Biochemist: Which surface does this 68-residue minibinder cover? Its target is ribosomal-protein-S18p-alanine acetyltransferase from Euzebya.

Target: MTAVTVRPMVPDHLPEVLAIEQAVQPQPWTEGLFLAELAEPTRAYRVALDPSGTVLGFGGILVAVDEMHVTTLATSADHLRRGIASHLMVELMDEALARGATAATLEVRTENHAAQRLYARFGFAPVGVRPGYYAATGEDALIMWAHDIDGADAARRLDGLRVASATARTATLEGAR

Starting binder: MKAFLVRKGKFKEFDSYDELEEYAKKNPELAERFGKLPKTKEEIIEEAKKNGSWVYPDDDIIWSLVNQ

Structure prediction before any mutation:
């Protein structure tokens, strides 16, 4: 098992973050957008690193009042390292809980089946589709919610995912957006 | 409560667990996979009431029941 460490994203990570973003996202964020996100107190961004410090993936959240929103999640296509997205999600969920979140939501492209399955494992249930949500491309979004993420059942689910991500290989993800 | 089925980006909505069950039973592949769900109907309904939803990723299908 290759060790994966999750750390706060900082600007020094952005060259590698942008390389992944541009390779896997249909509508990549700019460096300026990442920098703006890193400056926002309501956001939390993380990178997954190998032992050499190479960025394997990244993700981020916004916590507004008591709701977590997954803003992005991506893993490197060049590293078939199962569990990277799960490691990131565990750390992001833990951070949201520390900030007082009781529910979580996200939008995911209807074509991104791998991300949808990952989110479902974390307790996000599909609740609707927004046609043309991604205005530049006209693509649809699947809307997903996880409620009571601070409850006992959710805590048991997250603990199970933490253990599984530490010991198992999972499917590679191509991105959350 | 509404139920949902997502498969290969296609989203289907049902007005109840019973409607989802009826739909699944009419399709032999779905009937087999629905029959292998790891919880009973009663457990699924109780989970959705308690936690706001129940969701299960089943390979290329996502099954859910949401307390609206």

Structural biologist: It covers the target's strand from Ala125 to Val129, the helix bearing His113 and Ala120, and a charged patch around Asp153. All structures are computed, and each binding change reflects a model's judgment of the interface rather than a measurement. Every step mutates the incumbent, the best binder so far.

Biochemist: Should I worry about Asn51Arg with Val55Phe?

Structural biologist: Yes, predicted binding worsens sharply. Asn51, in the binder's third helix, hydrogen-bonds to target Asp153, while Val55, in its third strand, rests against target Ala120 and Gly123 through Ala125. The variant has no reliable placement, perhaps because phenylalanine is too bulky there.

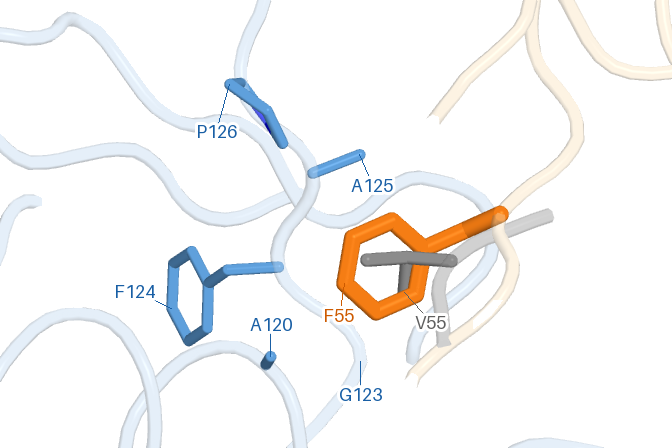
Val55Phe beside target Ala120 and Gly123 through Pro126, with the old side chain gray, the new one orange and the target blue. Here and below, any dashes link polar atoms that lie close in one sampled model; the description keeps to bonds found in a majority of the models.

Biochemist: Is Ser53Ala with Ser64Asn better, worse or a tie?

Structural biologist: Much worse, by prediction, with no dependable pose. Third-strand Ser53 only grazes the target, but fourth-strand Ser64 sits against target Pro126, where a longer side chain may not fit.

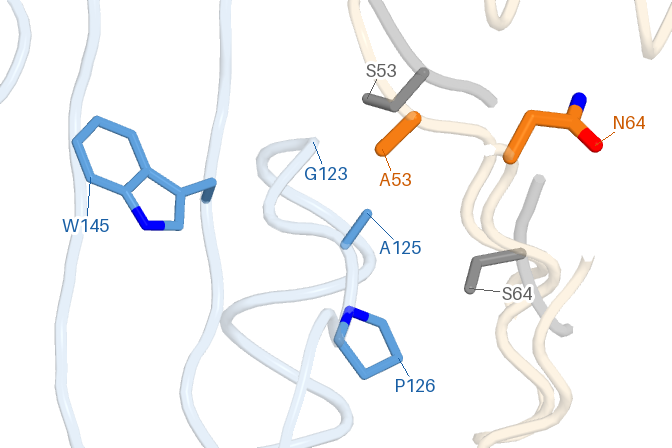
Ser53Ala and Ser64Asn laid onto the earlier pose, near target Gly123, Ala125 and Pro126.

Biochemist: Does Val6Asn with Pro28Glu destabilize the association?

Structural biologist: Yes, greatly, in the model. In the binder's first strand, Asn6 keeps valine's contact with target Leu142 and trades packing on Pro126 for a hydrogen bond to Gln116. Position 28, in the second helix, makes no lasting contact either way. These contacts don't readily explain the drop.

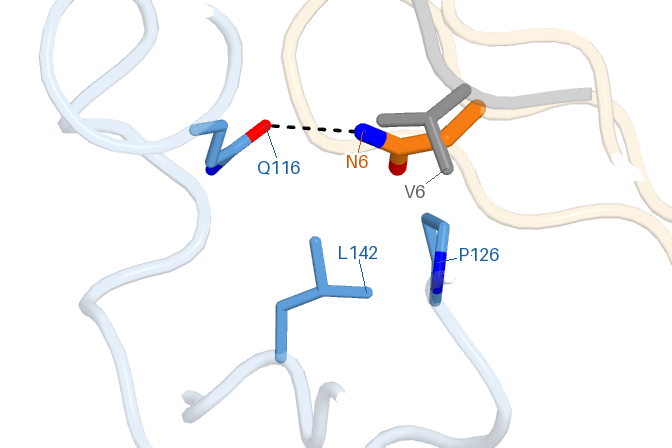
Val6Asn near target Gln116, Pro126 and Leu142.

Biochemist: Could Phe11Leu with Pro57Phe wreck binding?

Structural biologist: Yes, a large loss is predicted. Second-strand Phe11 spans target Pro126 through Val129 and Leu142; the smaller leucine misses Val127. Third-strand Phe57 keeps proline's contacts with target Ala120 and Arg121, but binder Gly9 loses its backbone hydrogen bond to target His113. Either mutation could be responsible.

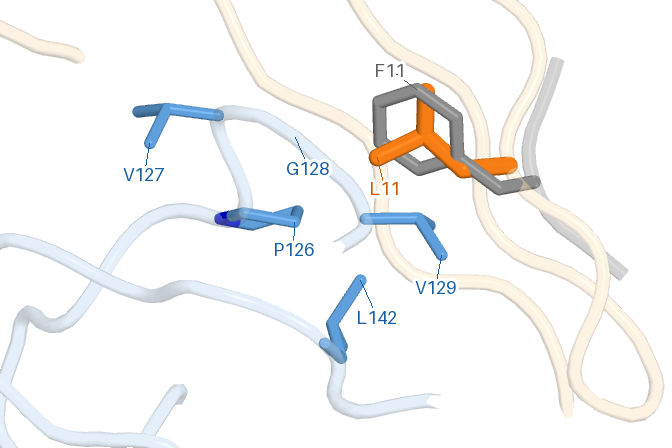
Phe11Leu against target Pro126 through Val129 and Leu142.

Biochemist: How would you tag Trp63Tyr with Gln68Arg?

Structural biologist: Better in predicted binding, so both enter the incumbent. Neither residue at fourth-strand position 63 holds a target contact. At the binder's tail, where glutamine was free, Arg68 lies against target His147 and forms a salt bridge with Asp148, a plausible source of the gain. Binder Ser64 also shifts its packing from target Pro126 to Ala125.

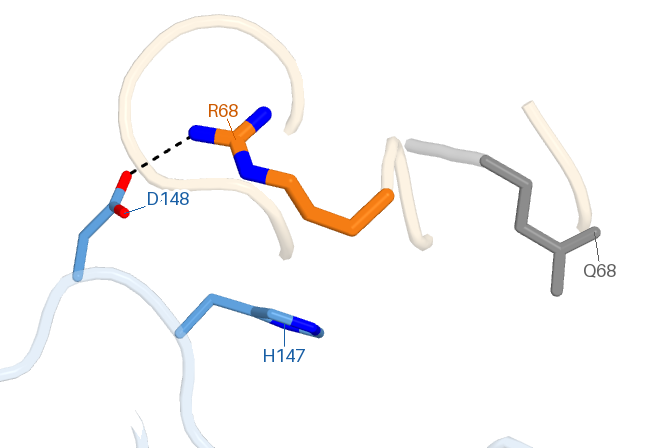
Gln68Arg beside target His147 and Asp148.

Biochemist: Is the complex less stable with Val6Arg and Val55Ile?

Structural biologist: Yes, far less, as computed, and no convincing pose emerges. Arginine brings length and charge to a site against the target's nonpolar Pro126 and Leu142, while isoleucine's extra carbon may crowd target Ala120.

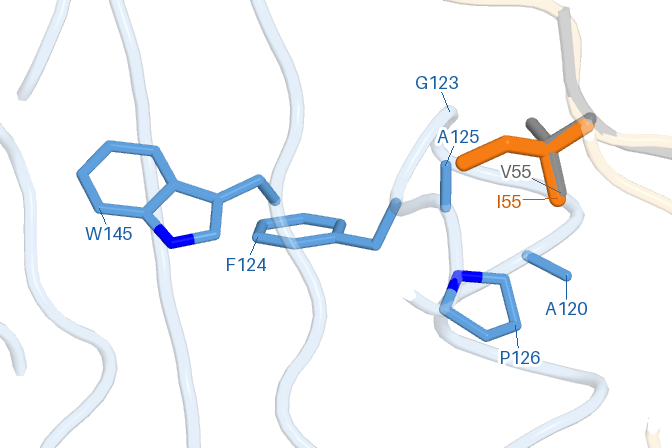
Val55Ile laid onto the earlier pose, near target Ala120 and Gly123 through Pro126.

Biochemist: Is Glu47Tyr with Arg68Gln cause for concern?

Structural biologist: No, predicted binding is about the same, and the incumbent stays. Third-helix Glu47 just brushes target Arg157; tyrosine hydrogen-bonds to it and leans on Asp153. Binder Ser53 also gains a hydrogen bond to target His147. These additions may offset the loss of Arg68's contacts.

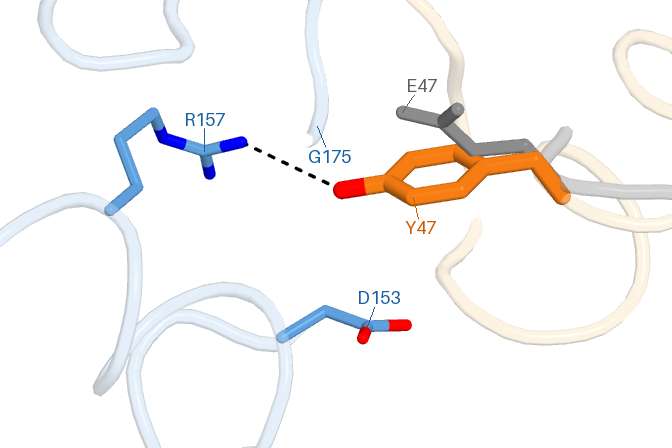
Glu47Tyr near target Asp153 and Arg157.

Biochemist: Better, worse or level for Ile62Leu with Arg68Gln?

Structural biologist: Far worse, the model says. Fourth-strand Ile62 touches target Gln116, Ala120 and Pro126. Leucine, branching differently, loses Ala120, and the tail's salt bridge goes too. New contacts from binder Pro57 and Asp59 to target Arg117 apparently cannot compensate.

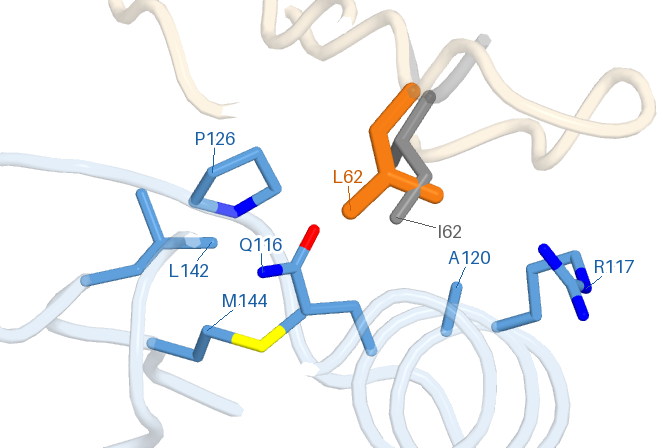
Ile62Leu among target Gln116, Arg117, Ala120 and Pro126.

Biochemist: Do Val55Thr and Val66Ile loosen the association?

Structural biologist: Yes, severely in the prediction, leaving the pose uncertain. Threonine keeps valine's shape but puts a hydroxyl into a largely nonpolar contact. Isoleucine adds bulk where fourth-strand Val66 meets target Val127. Either could hurt.

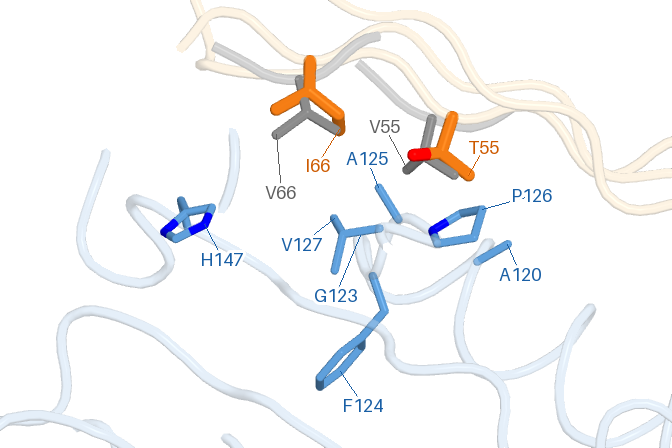
Val55Thr and Val66Ile with target Ala120, Gly123 through Val127, and His147.

Biochemist: Should Ser53Ala with Arg68Gln worry me?

Structural biologist: Yes, binding is expected to fall steeply. Ser53 lightly touches target Ala125 and His147, and alanine keeps only the former. Gln68 gives up His147 and Asp148, so this end of the interface probably loses its hold.

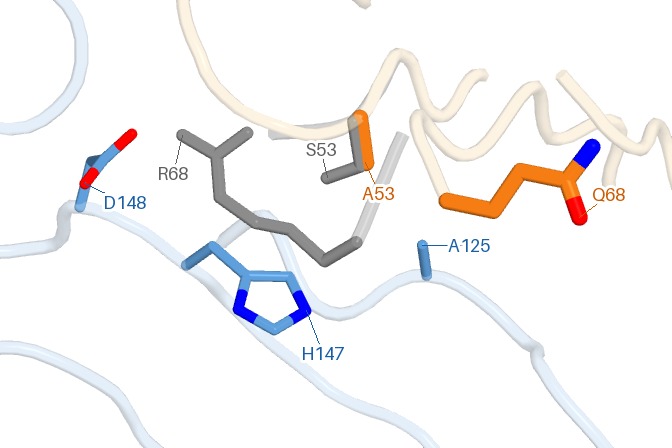
Arg68Gln and Ser53Ala near target Ala125, His147 and Asp148.

Biochemist: What's the verdict on Phe11Leu with Ser53Val?

Structural biologist: Much worse predicted binding, without a trustworthy pose. Leucine removes the broad ring lying along the target's strand, and valine replaces a small polar residue near target His147. Their effects can't be separated.

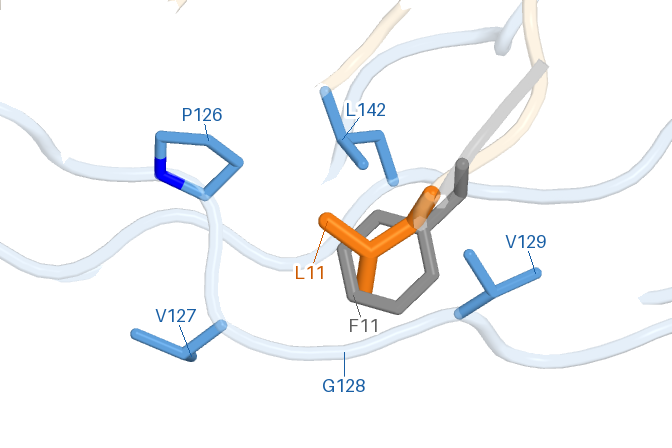
Phe11Leu near target Pro126 through Val129 and Leu142.

Biochemist: Does stability drop with Phe11Val and Ser64Asn?

Structural biologist: Yes, modelled stability drops heavily, and the binder finds no clear placement. Valine offers still less surface than leucine. In the incumbent, Ser64 touches target Ala125 and hydrogen-bonds to the Pro126 backbone, a geometry asparagine may be too long to copy.

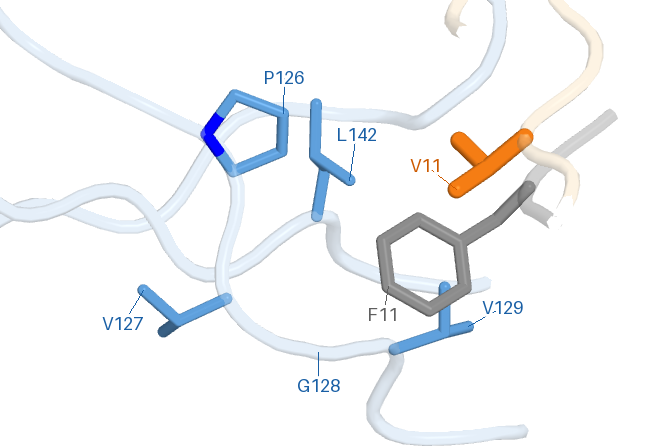
Phe11Val near target Pro126 through Val129 and Leu142.

Biochemist: Might Val6Asn with Pro57Ala spoil binding?

Structural biologist: No, it is predicted to improve, and both are carried forward. Asn6 leaves target Pro126, keeps Leu142, and hydrogen-bonds to Gln116 and the Thr110 backbone. Position 57 moves from target Ala120 to Arg117. The backbones of binder Lys8, Gly9 and Asp59 gain hydrogen bonds to target His113, Thr110 and Arg117, respectively, though Phe11 loses target Val127 and Ile62 loses Ala120. Val6Asn fared poorly earlier, so its value seems to depend on context; perhaps alanine lets the binder settle differently.

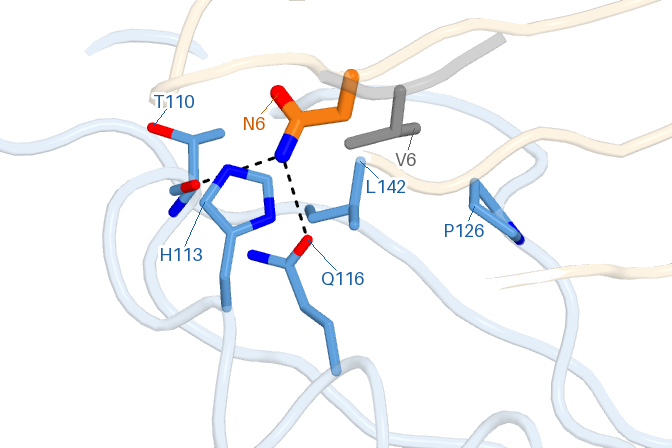
Val6Asn among target Thr110, His113, Gln116, Pro126 and Leu142.

Biochemist: Which tag goes on Asn51Tyr with Ser64Phe?

Structural biologist: Worse, by a wide predicted margin, with no settled pose. Rings replace two small hydrogen-bonding groups, Asn51 at target Asp153 and Ser64 at the Pro126 backbone. Crowding and lost bonds are both plausible causes.

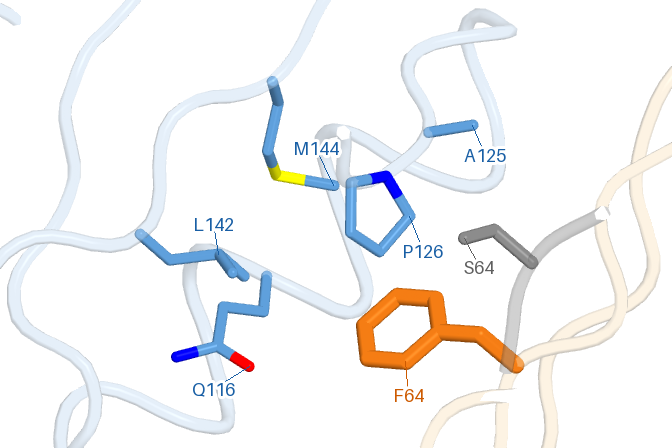
Ser64Phe near target Gln116, Ala125, Pro126, Leu142 and Met144.

Biochemist: Do Val55Tyr and Val66Met weaken the association?

Structural biologist: Yes, drastically in the model, which cannot place the binder with confidence. Both enlarge compact valines, at target Ala120 and Val127, respectively. Position 55 seems to need a close nonpolar fit, though it never changes alone.

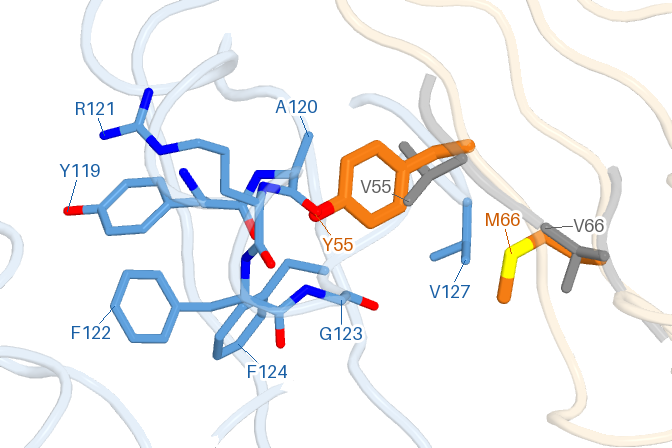
Val55Tyr and Val66Met laid onto the earlier pose, near target Tyr119 through Phe124 and Val127.

Biochemist: Should I be uneasy about Pro28Glu, Ile44Ala and Glu47Gln?

Structural biologist: Yes, predicted binding is far poorer and the pose is unresolved. None of these helical positions, including third-helix Ile44, holds a contact with the target in the incumbent, so contacts offer no explanation.

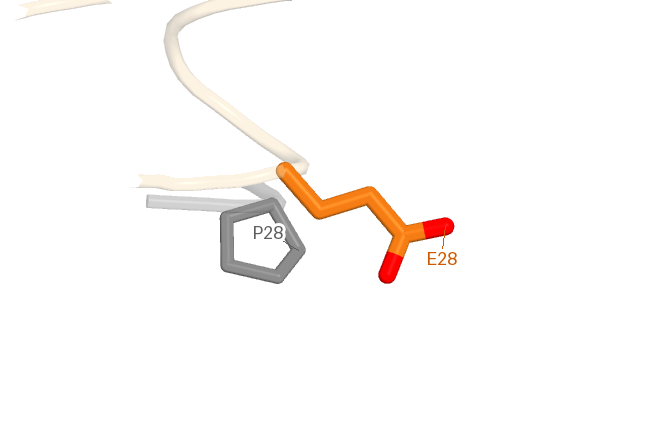
Pro28Glu, with no target residue close enough to draw.

Biochemist: Better, worse or tied for Arg7Phe, Pro28Glu and Ile44Ala?

Structural biologist: Better, as predicted, and all three join the incumbent. First-strand Arg7 skims target His113, whereas none of the new residues keeps a target contact. Binder Lys8, Gly9 and Asp60 even lose backbone hydrogen bonds to His113, so contacts don't account for the gain. Pro28Glu and Ile44Ala are evidently acceptable in this combination.

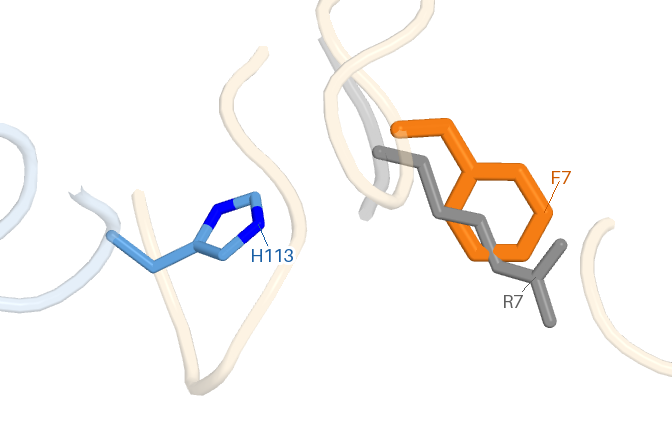
Arg7Phe near target His113.

Biochemist: Which design comes out best overall?

Structural biologist: That one, carrying Val6Asn, Arg7Phe, Pro28Glu, Ile44Ala, Pro57Ala, Trp63Tyr and Gln68Arg. Its predicted binding is far better than the starting design's, and its interface is modelled with confidence.

Final binder: MKAFLNFKGKFKEFDSYDELEEYAKKNEELAERFGKLPKTKEEAIEEAKKNGSWVYADDDIIYSLVNR

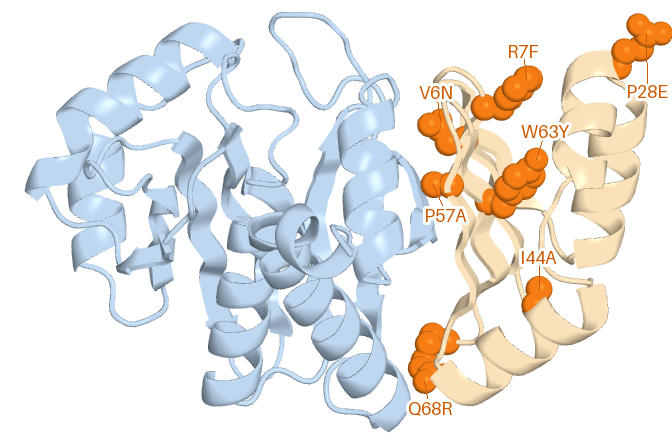
The final complex, with the target pale blue, the binder pale orange and side chains that differ from the start as orange spheres.

Biochemist: So what does this target want?

Structural biologist: The predictions favor nonpolar cover along its strand and neighboring helix: binder Phe4 and Val66 on target Val127, Phe11's ring over Gly128, Val129 and Leu142, compact Val55 against Ala120, and Ile62 on Pro126. Small Ser64 supplies a hydrogen bond to the target's Pro126 backbone.

Around that core they favor polar partners: binder Asn6, together with Ala57, reaching target Thr110 and Gln116; Lys50 and Asn51 at Asp153; and positively charged Arg68 at Asp148.

They disfavor shrinking binder position 11, enlarging 64 or 66, replacing Val55 or Ile62 even conservatively, and dropping Arg68 without compensating contacts. Because every step combines mutations, these preferences remain inferences.